Target, the ribonuclease P protein component: MMNLNQEESDFSFPSRRHRIRKHRDFQAFFKSEGALSTGVVNTSFGWIRFRKNDLGYLRIAVSVSKKVSKKSTVRNRLKRVCSELLRLKKNDLKGYDIWVFIKFHTENVREELESAISKIYSM

Starting binder, a 113-residue nanobody: DVQLQASGGGSVQAGGSLRLSCVASQNISSFESMGWYRQVPGSQRERVALIEDNVIVLAGSVEGRFTISRDNAKNSIYLQMNNLKPEDSAVYYCRAKGKITYWGQGTQVTVSS

The two are predicted to dock like this:
Amino acid sequence: MMNLNQEESDFSFPSRRHRIRKHRDFQAFFKSEGALSTGVVNTSFGWIRFRKNDLGYLRIAVSVSKKVSKKSTVRNRLKRVCSELLRLKKNDLKGYDIWVFIKFHTENVREELESAISKIYSM
Amino acid sequence: DVQLQASGGGSVQAGGSLRLSCVASQNISSFESMGWYRQVPGSQRERVALIEDNVIVLAGSVEGRFTISRDNAKNSIYLQMNNLKPEDSAVYYCRAKGKITYWGQGTQVTVSS
């Protein structure tokens, strides 16, 4: 059973505790004066907001504008792609809240998100 | 050897604007990224803005006020700093990342209340 326990754990991500759900937690991304670091990565597709949390693990939210597609199946596929890319880096991103917002479709979403992730946890 | 020359610092009252420039001695398209960092005495340098390809990183404290831009033809990056606050006072350093990291000498920004 090669790596099935890790694959099963990875396929269950994001679990309930790894999702950003409370309005207060979304509003925290816009505070410029918090005790916790915040920032934004602007991309061709939209933005990724990040902040340190005090939980010790990664929490995520992925939002896709209806301007990208009116079809929910297309939007949900993009959410899954973004969640998978973040899951692959959960150990590097532990202690962060990450909010990805896709405003425009581009062919560069995967590449730009991977680049953005490396900028969040490195100096 | 890569040289980065930062300029444009100075003194300004709160609410004012400054534009920082950083000119590199080689083509800036050869770097992985370029950016601006700042430091107050006794603190570590903090990242203010970074540009890499189509990706721009901004510290939350400067979002909506600062804009980083790049001009490959002039081998330069810029930091437009609007609505300056006293807490923006620091030495601002240009950084370029290639195989190794290069730093400029810094330019002082002082914002009085």

The site comprised a target strand (Thr38 to Asn42), nearby Arg49 and Phe50, and a helix bearing Glu112, Ser115, Ala116 and Lys119. The binder's CDR2 and adjoining framework paired with the strand through backbone hydrogen bonds, while several side chains gathered around target Lys119. Residues are numbered sequentially along each chain, not by an antibody scheme. All structures and binding changes were computed by a model, not measured.

## Candidate 1: E52R/V57I

The E52R/V57I variant was expected to bind more weakly than the starting design, which remained the current lead. Binder Glu52 had formed a salt bridge with target Lys119, and binder Val57 had rested against target Val41, Phe50 and Lys119. The variant could not be placed reliably. Charge repulsion may have contributed, but the two changes were not separated.

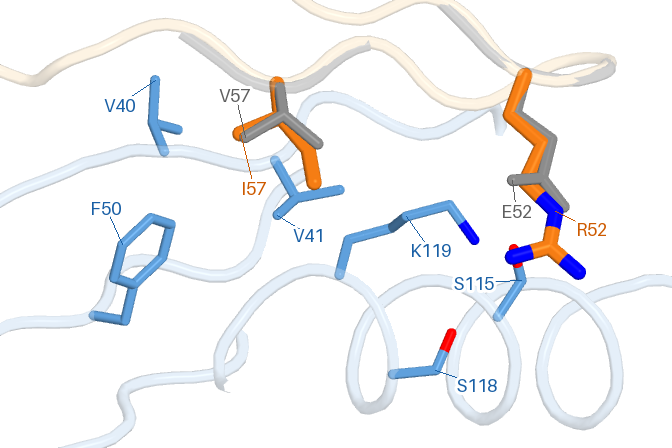
E52R/V57I laid onto the earlier pose, with old side chains gray, new ones orange and target residues, including Val41, Phe50 and Lys119, blue. In every panel, a dashed line is a polar contact in that particular model; the text goes by what most predictions agree on, which may be fewer bonds.

## Candidate 2: L58F

For L58F versus the current lead, the prediction was weaker binding. Binder Leu58 had packed against target Val40 and shared a backbone hydrogen bond with it. Phe58 bonded to the backbone of target Thr38 instead, in a different pose, suggesting that the ring fitted the original pairing poorly.

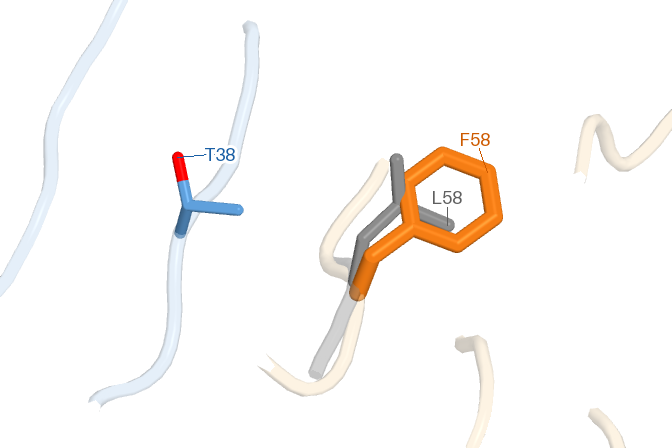
L58F with target Thr38, the old binder laid onto the new pose.

## Candidate 3: V57S/L58W

Following V57S/L58W, the complex showed severely impaired predicted binding. The original binder residues had covered target Val40, Val41, Phe50 and Lys119, whereas the variant had no dependable pose. Lost hydrophobic contact at 57, excess bulk at 58, or both could have been responsible.

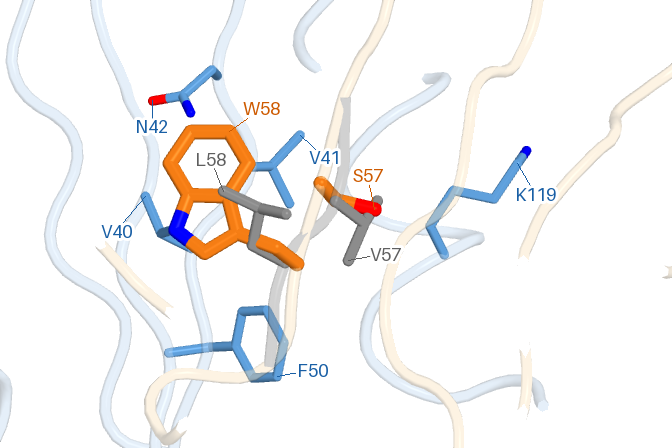
V57S/L58W laid onto the earlier pose, near target Val40, Val41 and Phe50.

## Candidate 4: V55W

In the V55W variant, modelled binding was far weaker than in the current lead. Binder Val55 had lain against target Glu112, and with tryptophan the binding mode became uncertain. The indole may have been too large for the space beside the helix.

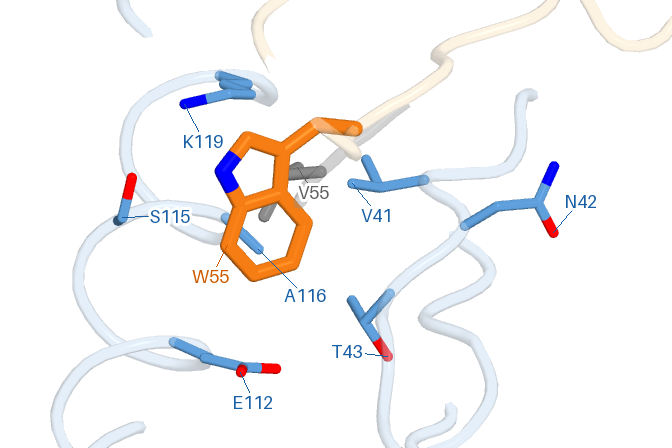
V55W with target Asn42, Glu112, Ser115 and neighbouring residues.

## Candidate 5: V57H

The V57H variant was expected to bind much more weakly than the current lead. No reliable arrangement replaced the contacts of binder Val57 with target Val41, Phe50 and Lys119. A larger, polar imidazole was probably ill suited to this mostly hydrophobic patch.

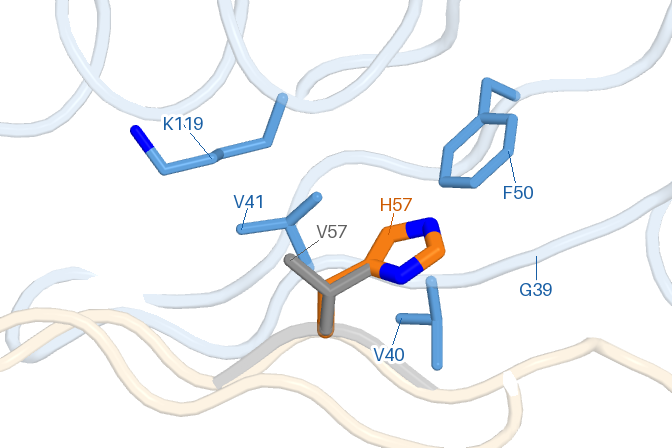
V57H laid onto the earlier pose, near target Val41, Phe50 and Lys119.

## Candidate 6: I56L/L58F

Set against the current lead, I56L/L58F was predicted to bind less tightly. Binder residues 56 and 58 had made backbone hydrogen bonds to target Asn42 and Val40, respectively. In the shifted pose both only grazed the strand, suggesting that side-chain shape could disturb even backbone pairing.

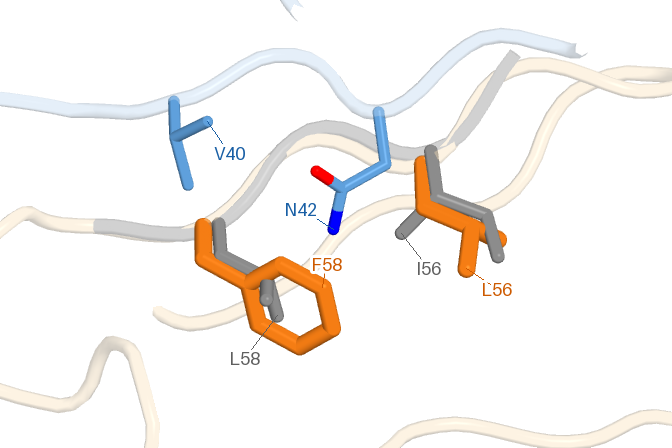
I56L/L58F with target Val40 and Asn42.

## Candidate 7: N54H

Following N54H, computed binding improved greatly, and this variant became the current lead. Binder residue 54 only brushed target Asn42, Thr43, Ser44 and Glu112, both before and after, so the contacts did not explain the gain.

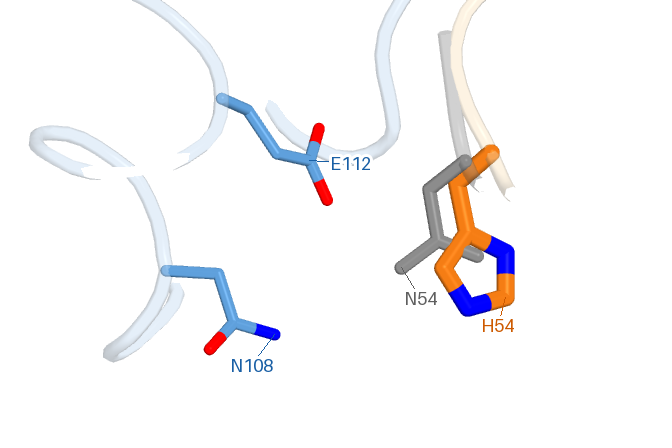
N54H with target Asn108 and Glu112.

## Candidate 8: E52W

With E52W added, predicted binding was weaker than in the current lead. Binder Trp52 gave up the salt bridge to target Lys119, but hydrogen-bonded to target Ser115 and lay against Ser115, Ala116 and Lys119. Elsewhere, binder Tyr37 and Val55 gained contacts, while binder Arg47 and Val57 lost packing against target Met123 and Lys119, respectively. The gains apparently did not cover the losses.

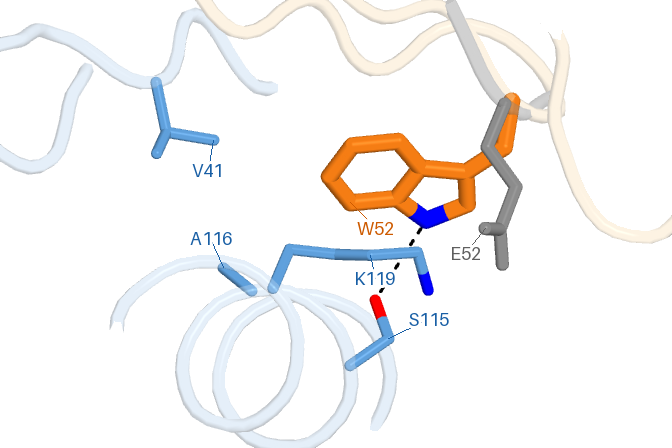
E52W with target Val41, Ser115, Ala116 and Lys119.

## Candidate 9: S33T/E52W

The S33T/E52W variant was expected to bind far more weakly than the current lead. In the binder's CDR1, Thr33 reached target Lys119, where serine had made no stable contact, and Trp52 again traded the salt bridge for a hydrogen bond to target Ser115. Binder Leu50 and Val57 lost their packing against Lys119, as did binder Leu58 against target Val40. Crowding around the lysine was one possible cause.

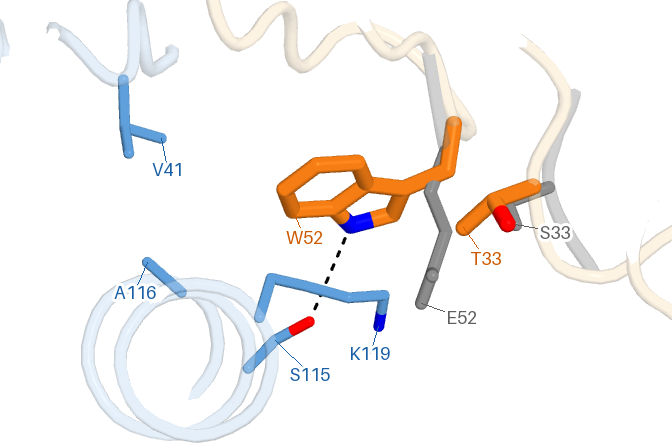
S33T/E52W with target Val41, Ser115, Ala116 and Lys119.

## Candidate 10: I56Y

For I56Y versus the current lead, computed binding was weaker. Binder Tyr56 kept the backbone hydrogen bond to target Asn42 and added packing against it. However, binder Leu58 no longer rested on target Val40, which may have outweighed the addition.

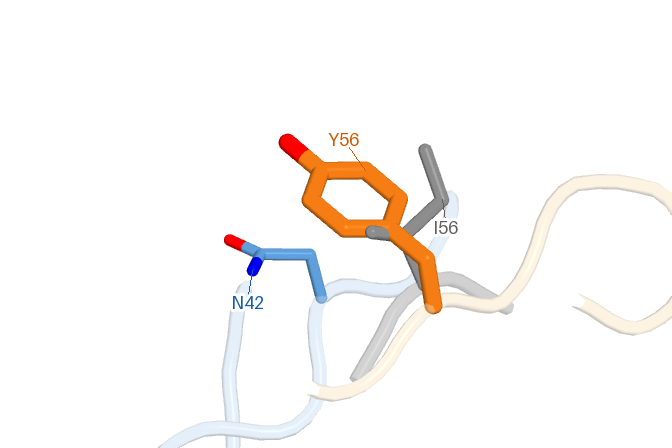
I56Y with target Asn42.

## Candidate 11: E52K

Following E52K, predicted binding was severely impaired. The change removed the binder's acidic partner for target Lys119, and no trustworthy pose emerged. Repulsion between the two lysines was a likely cause, consistent with the earlier arginine-containing candidate.

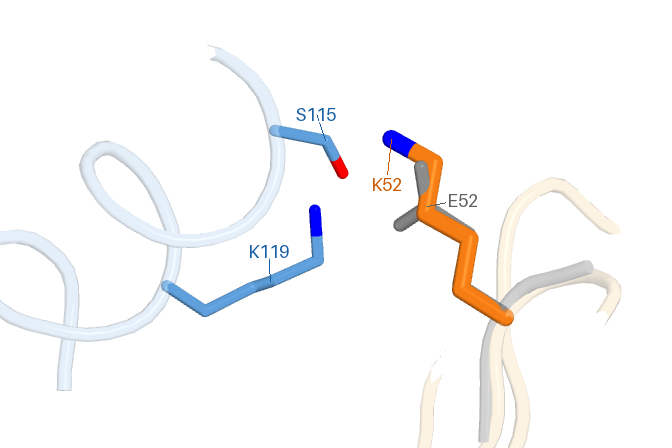
E52K laid onto the earlier pose, near target Ser115 and Lys119.

## Candidate 12: L50V

In the L50V variant, the modelled association was much weaker than in the current lead. Binder Leu50 had leaned on target Lys119, whereas valine, probably too short, made no persistent contact. New packing between binder Glu46 and target Leu36 evidently did not compensate.

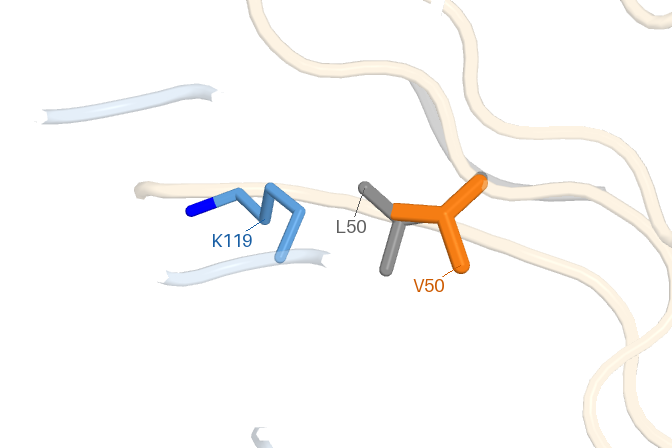
L50V with target Lys119.

## Candidate 13: S33T

The S33T variant was expected to bind about as tightly as the current lead, and was not carried forward. Binder residue 33 went from no stable contact to a glancing one with target Lys119, and binder Val55 gained packing against target Glu112. The large predicted loss with S33T/E52W therefore seemed to reflect the combination.

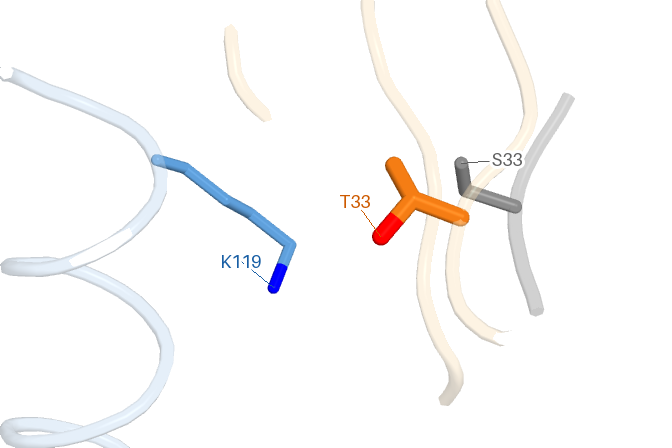
S33T with target Lys119.

## Candidate 14: L58G

Set against the current lead, L58G was predicted to bind far less tightly. Binder Leu58 had engaged target Val40, and without its side chain the complex could not be modelled with confidence. Glycine offers little packing surface and may also have loosened the paired backbone.

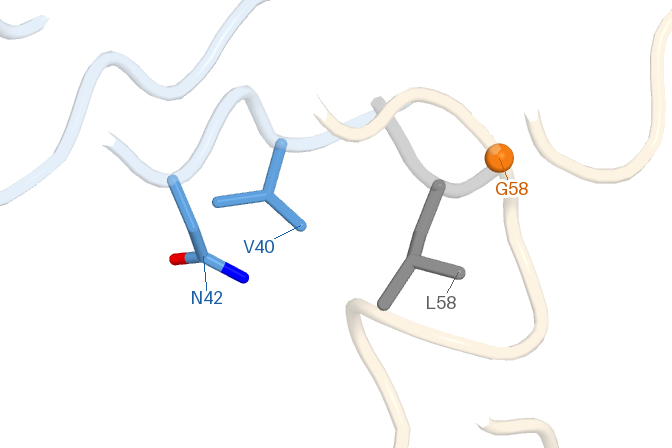
L58G laid onto the earlier pose, near target Val40 and Asn42.

## Candidate 15: E52W/I56Y

Following E52W/I56Y, the complex showed improved predicted binding, and this variant, still carrying His54, became the current lead. Binder Trp52 lay across target Val41, Ser115, Ala116 and Lys119 and hydrogen-bonded to Ser115. Binder Tyr56 packed against target Asn42 and kept the backbone bond. Binder Glu32 took over the salt bridge to Lys119, and binder Val55 gained contact with target Glu112, although binder Val57 and Leu58 lost packing against target Lys119 and Val40, respectively.

Each change alone had weakened predicted binding in the same background. Together they may have allowed a fit that seated the tryptophan against target Val41 while giving the lysine a new acidic partner.

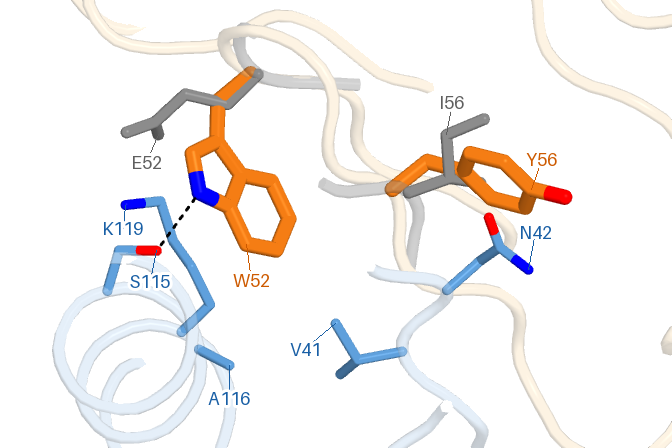
E52W/I56Y with target Val41, Asn42, Ser115, Ala116 and Lys119.

## Candidate 16: W52K

In the W52K variant, computed binding was far weaker than in the current lead. Of the tryptophan's contacts, binder Lys52 kept only that with target Lys119, and the salt bridge from binder Glu32 disappeared. Binder Arg47 and Val57 gained packing against target Phe50 and Lys119, respectively, but reduced helix coverage and neighbouring positive charges probably dominated.

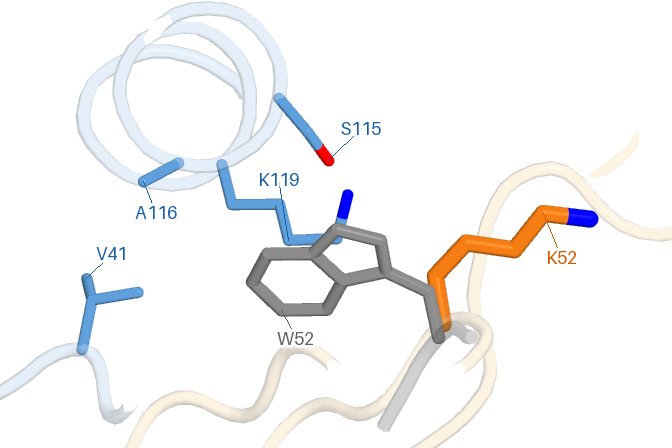
W52K with target Val41, Ser115, Ala116 and Lys119.

## Candidate 17: Y56L

The Y56L variant was expected to bind much more weakly than the current lead. Binder Leu56 preserved both the backbone bond and the packing with target Asn42, but binder Trp52 lost its packing against target Val41. This suggested that the tyrosine acted indirectly, by helping to position the tryptophan.

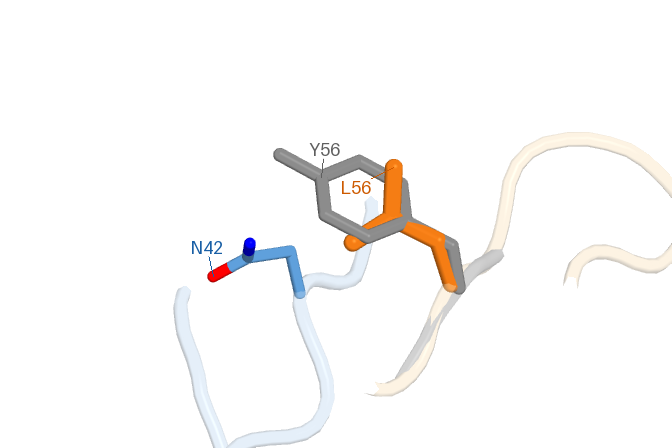
Y56L with target Asn42.

## Final design and target preferences

The best design was candidate 15, which carried E52W/N54H/I56Y. It had a confidently modelled interface and was predicted to bind far more tightly than the starting nanobody.

Final sequence: DVQLQASGGGSVQAGGSLRLSCVASQNISSFESMGWYRQVPGSQRERVALIWDHVYVLAGSVEGRFTISRDNAKNSIYLQMNNLKPEDSAVYYCRAKGKITYWGQGTQVTVSS

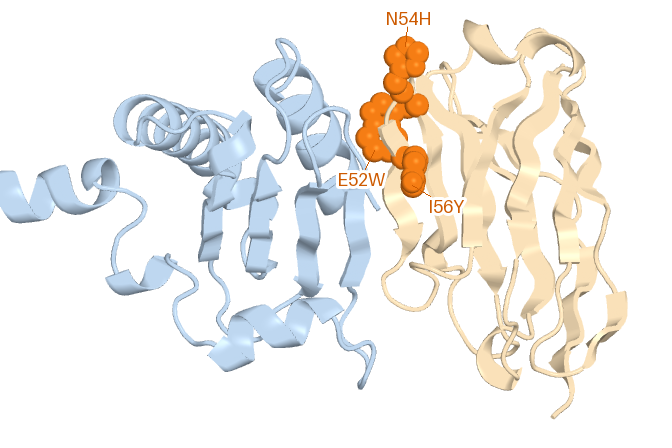
The final complex, with the target pale blue, the binder pale orange and side chains that differ from the start as orange spheres.

The predictions favored a binder whose residues 56, 58 and 60 paired with the backbone of target Asn42, Val40 and Thr38. Along this stretch they favored compact, hydrophobic valines at binder positions 55 and 57, leucine at 58, and histidine at 54, the last for unexplained reasons. Binder Arg47 and Glu63, never varied, added a hydrogen bond to the backbone of target Lys119 and a salt bridge to target Arg49, respectively.

At the helix, the predictions favored leucine over valine at binder position 50 and an acidic partner for target Lys119. That partner was binder Glu52 or, better, Glu32 when Trp52 and Tyr56 were present together. They disfavored either aromatic change alone and, elsewhere in the same binder segment, positive charge at 52, tryptophan at 55, polar residues at 57, and glycine or aromatic rings at 58.